Mutating a nanobody against a Hyphomicrobiales transcriptional regulatory protein

Target, a transcriptional regulatory protein from Hyphomicrobiales: MKRLEENGAIEKYVAVLNHANLGYNNIAFVEITLDKHDDKVLDRFGTALSRIPEVMEAYLVTGDYDYLIKVVVRDTDHYERFLRQSLYRIPGIRQSRTTFGLRTLKRQISIDPSKAGPP

Starting nanobody, numbered sequentially along its chain: QVKLQQSGGGLVQPGGSLRLSCAASESNIESSLVGWYRQAPGNQRELVATILSESLIKYADSVKGRFTISRDNAKNTVYLQMNNLEPGDTAVYYCNLKRLDIEDYGEGYWGQGTQVTVSS

Computed backbone of the complex, before any changes:
């Protein structure tokens, strides 16, 4: 651990919470398509996404849509509020598509450093 | 324009069962919040159940364990299975569809209503 900290391989320390224990049993993956794609619009949208508490991960992606985000919610009412009060408050969204996670098969936050090997 | 065609309902004795259907046209229920609401005479319309996915469903406390909401994406239809019906379940039942894949989706779209009457 200490050698990895000294060379910057460890970015930070975090607690991994049991979201189900806290009542957050529902994971949604949201594909977001914007109306316009100039750099200024993309930067503003990404910043706004990063401020939304329900958004656990957010990525600017290649392909048929612009952003992929991972969202955790308690129930249908919470998901609707997230859309109405947070996501759709950000201007420029043409559409979104949501896929709900049924079962988590694997969740790994960091790679195993003992298997990373030398560069 | 989205249209919701309801079917099912009717008169049943206490303890009986009914199944309501709500078929959607010109919109995909997979990308929508679909739900059932009911209104008895003189009362406000109240939530019965909503569905976003097979794993994301909400029920009113008064119907938990007795009612089951489900959907068939191939038929673009949402169902409400109502078991162990009580006289207090007597109401007009409405389905509602809200498109959540676009900004500013509003109140959504309502079906025409289906009467359910539970009496001995």
């Amino acid at each position: 651990m200490k050698r990895l900290e000294e060379n910057g391989a460890i970015e930070k320390y975090v607690a991994v919470l049991n979201h189900a224990n806290l009542g957050y049993n529902n994971i949604a993956f949201v594909e977001i398509t914007l109306d316009k794609h100039d750099d200024k619009v993309l930067d503003r949208f990404g910043t706004a996404l990063s401020r939304i508490p329900e958004v656990m991960e957010a990525y600017l992606v290649t392909g048929d849509y612009d952003y992929l985000i991972k969202v955790v919610v308690r129930d249908t009412d919470h998901y609707e509020r997230f859309l109405r009060q947070s996501l759709y408050r950000i201007p420029g969204i043409r559409q979104s598509r949501t896929t709900f996670g049924l079962r988590t098969l694997k969740r790994q936050i960091s790679i195993d450093p003992s298997k990373a090997g030398p560069p | 324009q989205v249209k919701l065609q309801q079917s099912g309902g009717g008169l049943v004795q206490p303890g009986g069962s009914l199944r309501l259907s709500c078929a959607a046209s010109e919109s995909n229920i997979e990308s929508s919040l679909v739900g059932w609401y009911r209104q008895a005479p003189g009362n406000q319309r109240e939530l019965v159940a909503t569905i976003l996915s097979e794993s994301l469903i909400k029920y009113a406390d008064s119907v938990k364990g007795r009612f089951t909401i489900s959907r068939d994406n191939a038929k673009n239809t949402v169902y409400l299975q109502m078991n162990n019906l009580e006289p207090g379940d007597t109401a007009v039942y409405y389905c509602n569809l809200k498109r959540l894949d676009i900004e500013d989706y509003g109140e959504g779209y309502w079906g025409q209503g289906t009467q359910v009457t539970v009496s001995s």

All structures and outcomes here were computed, not measured in the laboratory.

Round 1. The nanobody mutations L33G/S55F/L56F/Y105K scored below the starting design. L56 had rested against target N26, D75, T76 and F100, while Y105 had hydrogen-bonded to target E80 and R84. The variant could not be placed reliably on the target, and no single mutation could be blamed.

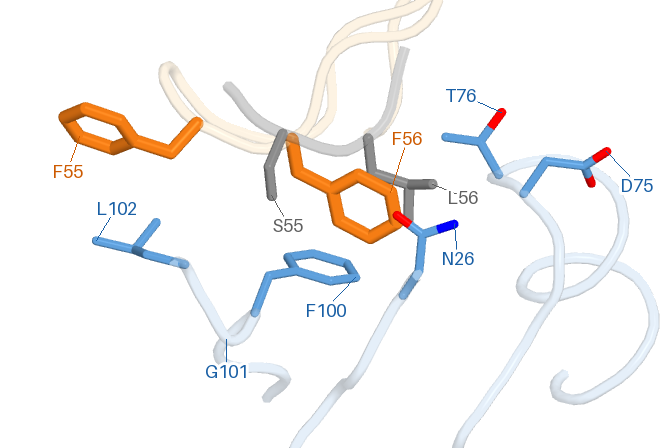
L56F and S55F near target N26, F100 and L102, with old side chains gray, new ones orange and target residues blue. Here and below, any dashes link polar atoms that lie close in one sampled model; only those that persist from model to model count as bonds in the text.

Round 2. D101E, made in the starting design, ranked far higher and was carried forward. In CDR3, D101 had formed a backbone-to-backbone hydrogen bond with target S96, whereas E101 only grazed S96 and Y88. The neighboring nanobody residue I102, however, now settled against target Y88, I93 and Q95. The benefit probably came from a reseated loop more than from the glutamate itself.

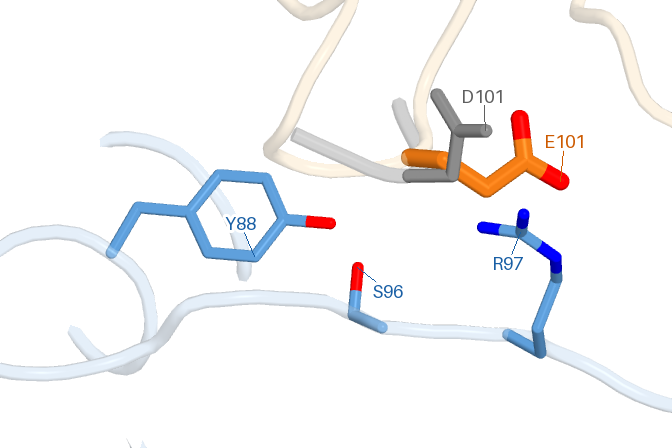
D101E beside target Y88, S96 and R97.

Round 3. Adding S55R gave a design that scored above the D101E variant, and it was kept. The small CDR2 serine had hardly reached the target's N26, G101 and L102. Arginine lay against L102 and hydrogen-bonded to its backbone, suggesting that a long side chain with a donor at its tip suited this loop.

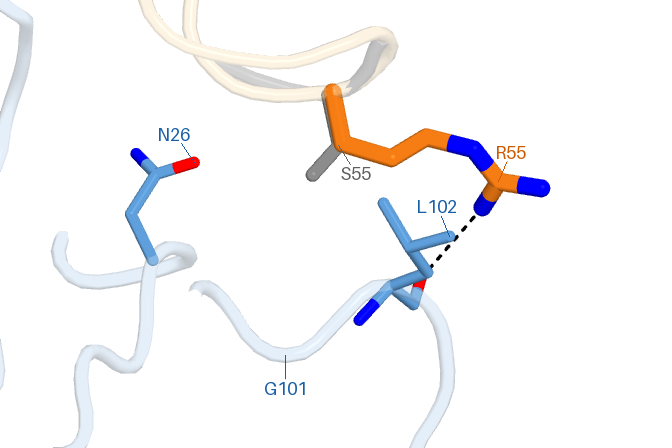
S55R with target N26, G101 and L102.

Round 4. L52V/S53Q/L56F/K58Y ranked far lower than the best design so far. L52 had touched target T76, Y79 and F100, but the shorter valine reached only F100, and Q53 made less contact with F100 than serine had. Y58 gave up lysine's salt bridge to target D77. Any of these losses could have contributed.

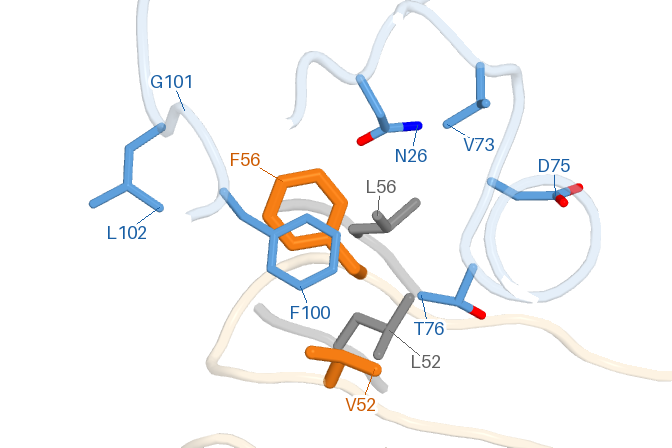
L56F and L52V near target N26, T76 and F100.

Round 5. On its own, L56Y scored far below the best design so far. Leucine had fitted among target N26, D75, T76 and F100, and the tyrosine variant yielded no dependable model of the complex. A rigid aromatic ring may have been too bulky there, consistent with both earlier variants containing L56F.

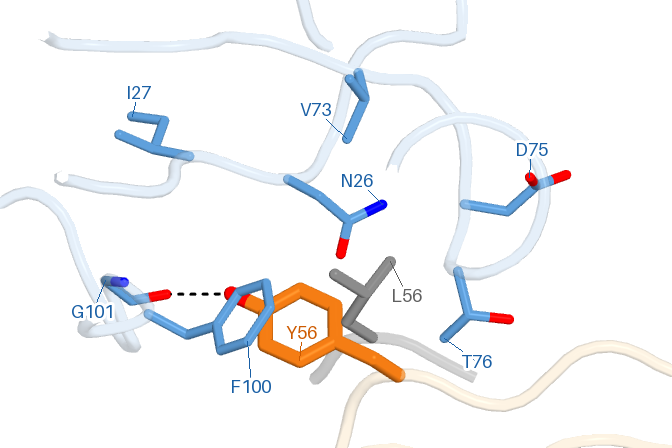
L56Y among target N26, D75, T76 and F100.

Round 6. With L52P, the design ranked far lower. Leucine had covered target T76, Y79 and F100, and no trustworthy placement emerged without it. Proline offers less nonpolar reach and restricts the backbone, either of which might have disturbed CDR2.

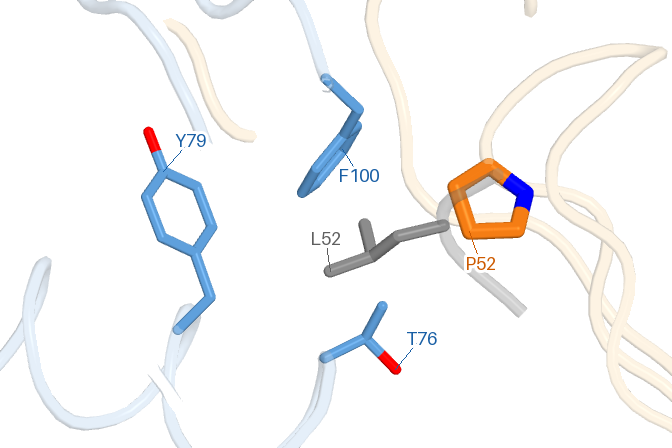
L52P facing target T76, Y79 and F100.

Round 7. E103Y scored far below the best design so far. The glutamate had leaned on Q95 and formed a salt bridge with R97, both in a target strand. Tyrosine cannot supply that charge, but the variant's position on the target was too uncertain to establish the cause.

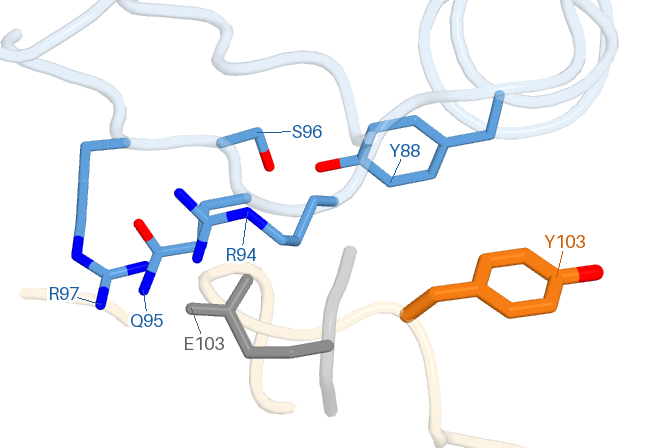
E103Y, laid onto the earlier design's pose, near target Q95, S96 and R97.

Round 8. The combination L33G/I51P/L52H/L56S ranked far lower. It removed three nanobody leucines that had all contacted target T76, two of which also met F100. Loss of nonpolar surface was a plausible cause, as was strain from the proline, but there was no reliable complex to inspect.

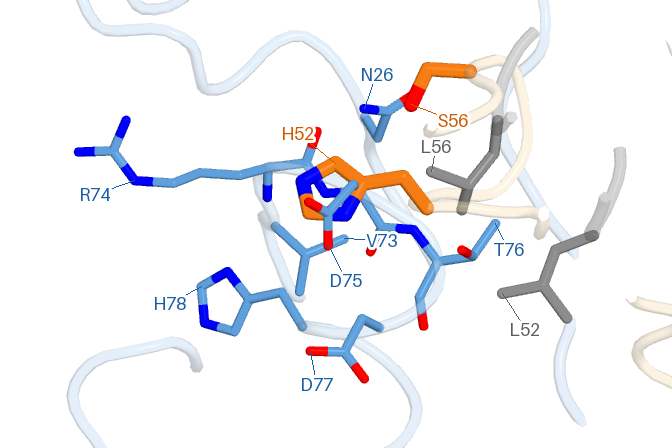
L56S and L52H, superimposed on the earlier design's pose, near target N26, D75 and T76.

Round 9. K98T scored about level with the best design so far and was not adopted. Lysine had formed a salt bridge with target E80, whereas threonine made no lasting contact. Either that bridge contributed little, or new packing elsewhere, of nanobody L56 on target V73 and nanobody Y105 on target L83, made up for it.

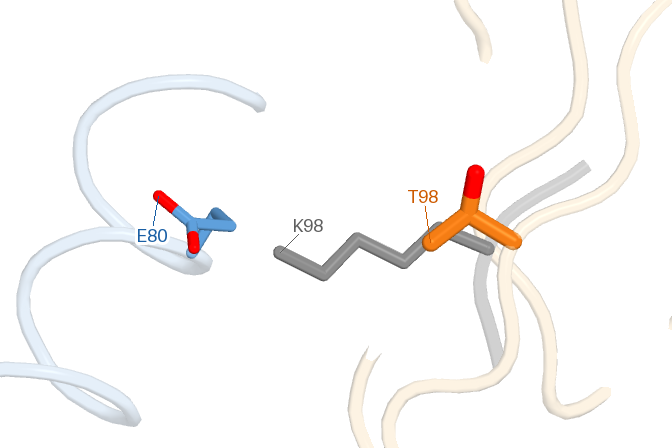
K98T opposite target E80.

Round 10. L33K ranked lower than the best design so far. In CDR1, leucine had sat against the target's helical residues T76 and E80. Lysine instead formed salt bridges with D77 and E80, while nanobody Y105 lost its hydrogen bond to E80. The new charge pairs apparently did not repay the lost contacts and the cost of taking charged groups out of water.

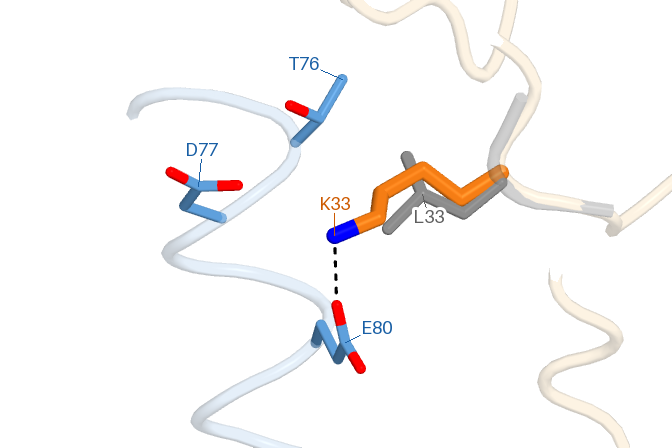
L33K beside target T76, D77 and E80.

Round 11. At the same position, L33H scored far below the leucine design. No convincing arrangement showed what replaced the contacts with target T76 and E80. Together with the lysine result, this suggested a preference for a nonpolar side chain despite the acidic surroundings.

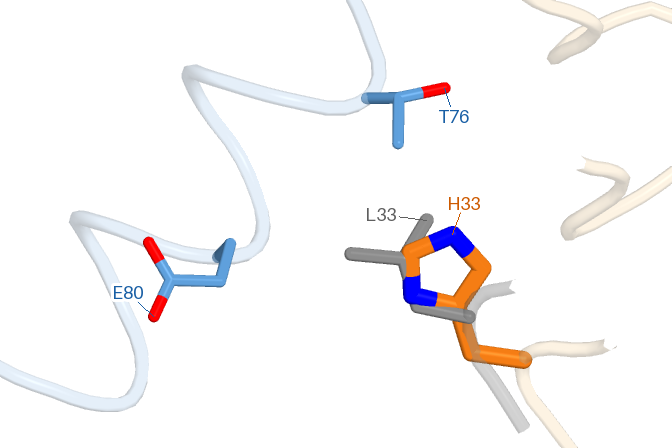
L33H next to target T76 and E80.

Round 12. L52S ranked far lower than the best design so far. The complex could not be modelled with confidence, but a small polar serine would be unlikely to span target T76, Y79 and F100 as leucine had. Because serine lacks proline's backbone restriction, lost packing became the simpler explanation for both single mutations.

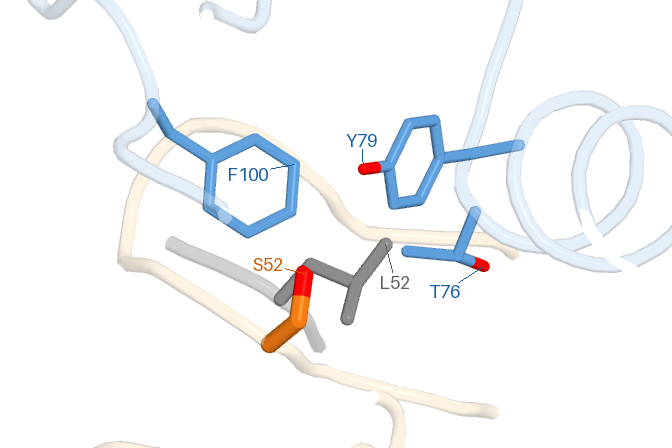
L52S with target T76, Y79 and F100.

Round 13. I29V/L56M/E103R/Y105F scored above the best design so far, and all four mutations joined D101E/S55R. Flexible M56 kept leucine's contacts and added target V73. R103 traded the salt bridge with target R97 for a hydrogen bond to the backbone of R94, so that bridge was evidently dispensable here. F105 lost the hydrogen bond to target E80 but nestled against E80, L83, R84 and Y88. Position 29 made no stable contact before or after. This round alone could not apportion the credit.

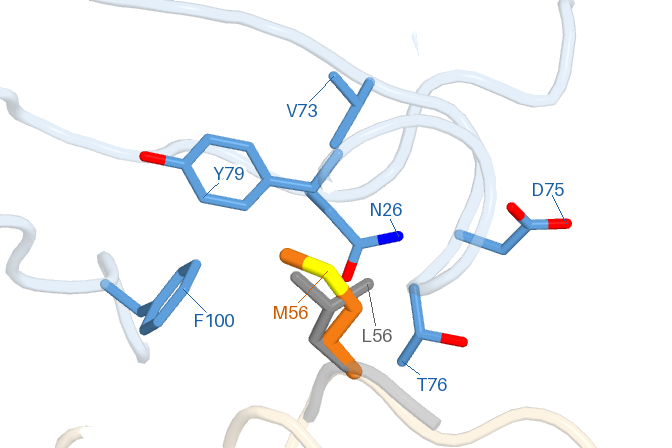
L56M among target N26, V73, T76 and F100.

Round 14. The reversion F105Y ranked lower, so phenylalanine stayed. Tyrosine regained its hydrogen bond to target E80 but no longer packed against E80 or L83, and nanobody L100 lost contact with target F100. This isolated one mutation from the previous round and suggested that the helical patch rewarded close nonpolar contact over an extra hydrogen bond.

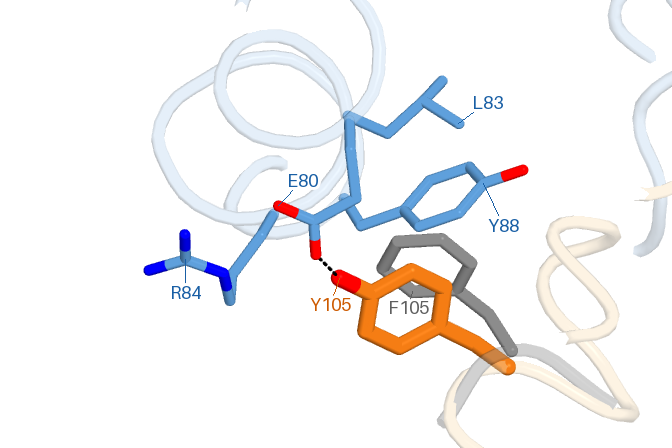
F105Y against target E80, L83, R84 and Y88.

Round 15. K58H scored far below the best design so far. Lysine had formed salt bridges with both D75 and D77 of the target, while the shorter, mostly neutral histidine held no persistent contact. Unlike the lysine at position 98, this one appeared to supply an important charge.

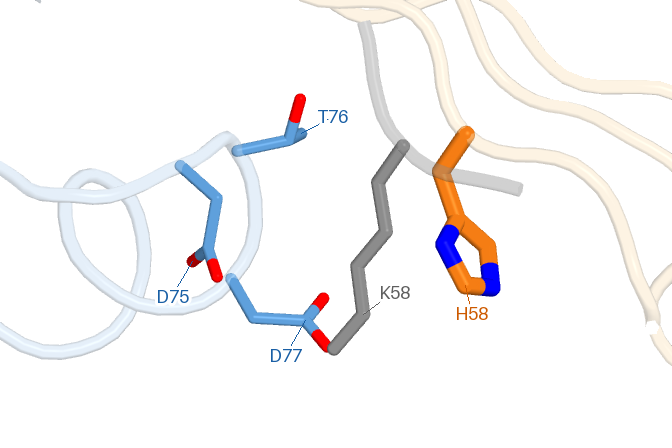
K58H near target D75, T76 and D77.

Round 16. S53R/R103P/F105G ranked far lower. Glycine removed the ring that had covered target E80, L83, R84 and Y88, and nanobody R55 lost its hydrogen bond to target L102. R53 gained a bond to the backbone of target T98, and P103 met target Y88 and I93. The missing ring was a likely cause, though it was not tested separately.

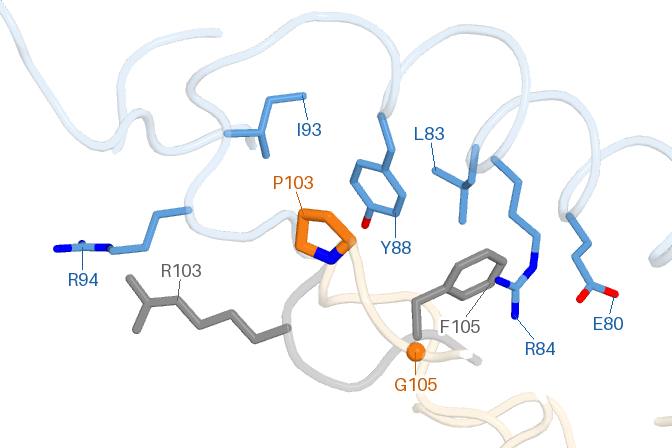
F105G and R103P near target L83, R84, Y88 and I93.

Round 17. With I102Y/R103Q/G108E, the design ranked higher, and the mutations were retained. Y102 preserved isoleucine's contacts with target Y88, I93 and Q95, adding packing on R94 and a backbone hydrogen bond to S96. Q103 exchanged arginine's bond to target R94 for one to the S96 backbone and lay against Q95. E108 had no consistent target contact. Fuller engagement of the strand probably helped, although no mutation was isolated.

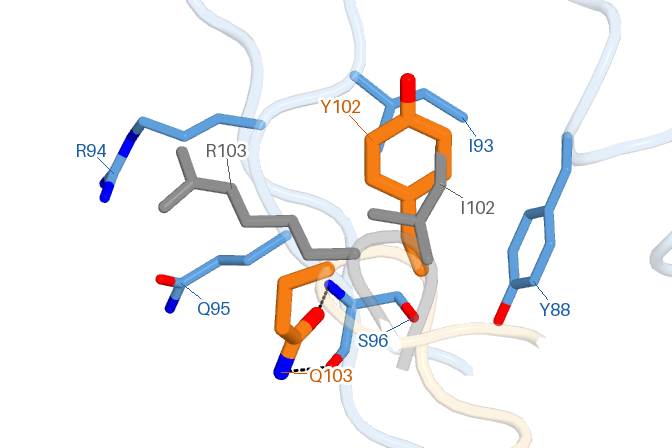
I102Y and R103Q along target Y88, R94, Q95 and S96.

Round 18. L52V/K98R/Q103L/F105W scored far below the best design so far. V52 again failed to reach target Y79, and L103 lost the hydrogen bond to target S96. R98 kept the salt bridge to target E80, and W105 touched the same residues as phenylalanine. The contacts therefore pointed toward positions 52 and 103, without clearing the other two.

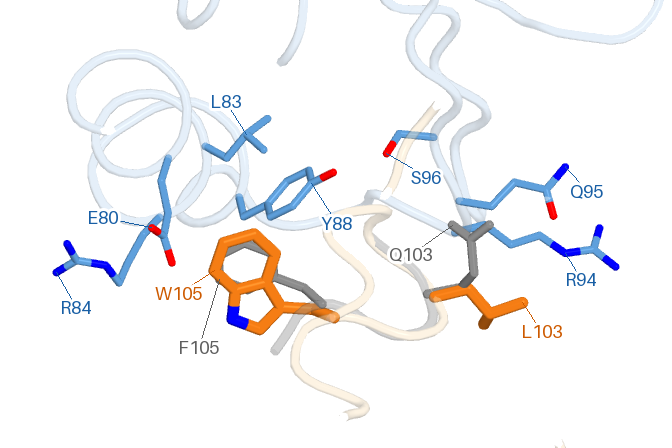
F105W and Q103L near target L83, R84, Y88 and Q95.

The best design overall came from round 17. It carried I29V/S55R/L56M/D101E/I102Y/E103Q/Y105F/G108E, ranked far higher than the start and had a confidently predicted interface.

Final nanobody: QVKLQQSGGGLVQPGGSLRLSCAASESNVESSLVGWYRQAPGNQRELVATILSERMIKYADSVKGRFTISRDNAKNTVYLQMNNLEPGDTAVYYCNLKRLEYQDFGEEYWGQGTQVTVSS

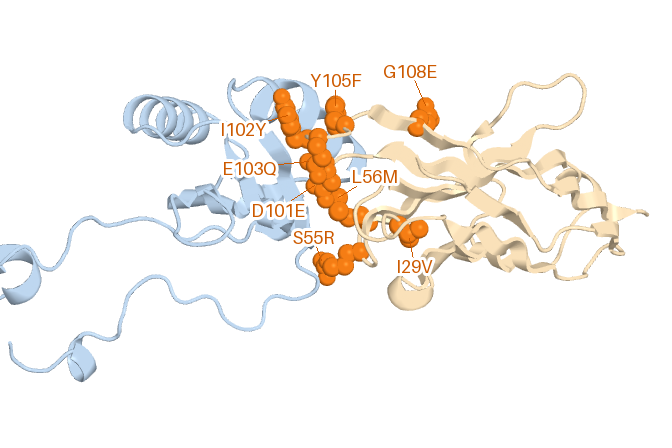
The whole final complex, with the target pale blue, the nanobody pale orange and side chains that differ from the start as orange spheres.

Around target T76, Y79 and F100, the predictions favored nonpolar, nonaromatic nanobody side chains: leucine at 33 and 52, and methionine or leucine at 56. Beside these, they favored long, positively charged residues, with K58 pairing with target D77 and R55 reaching the backbone of target L102.

In CDR3, the predictions favored phenylalanine at 105 against target L83, R84 and Y88, and glutamate at 101, apparently for its effect on the loop. A large side chain at 102 and a hydrogen-bonding one at 103 suited the target stretch from I93 to S96, though tyrosine and glutamine were only tested together. The changes to avoid were shortening L52, placing polar residues at 33 or aromatic rings at 56, and removing the charge at 58 or the ring at 105. An added salt bridge or hydrogen bond did not improve predicted binding at 33 or 105, where it came at the expense of packing.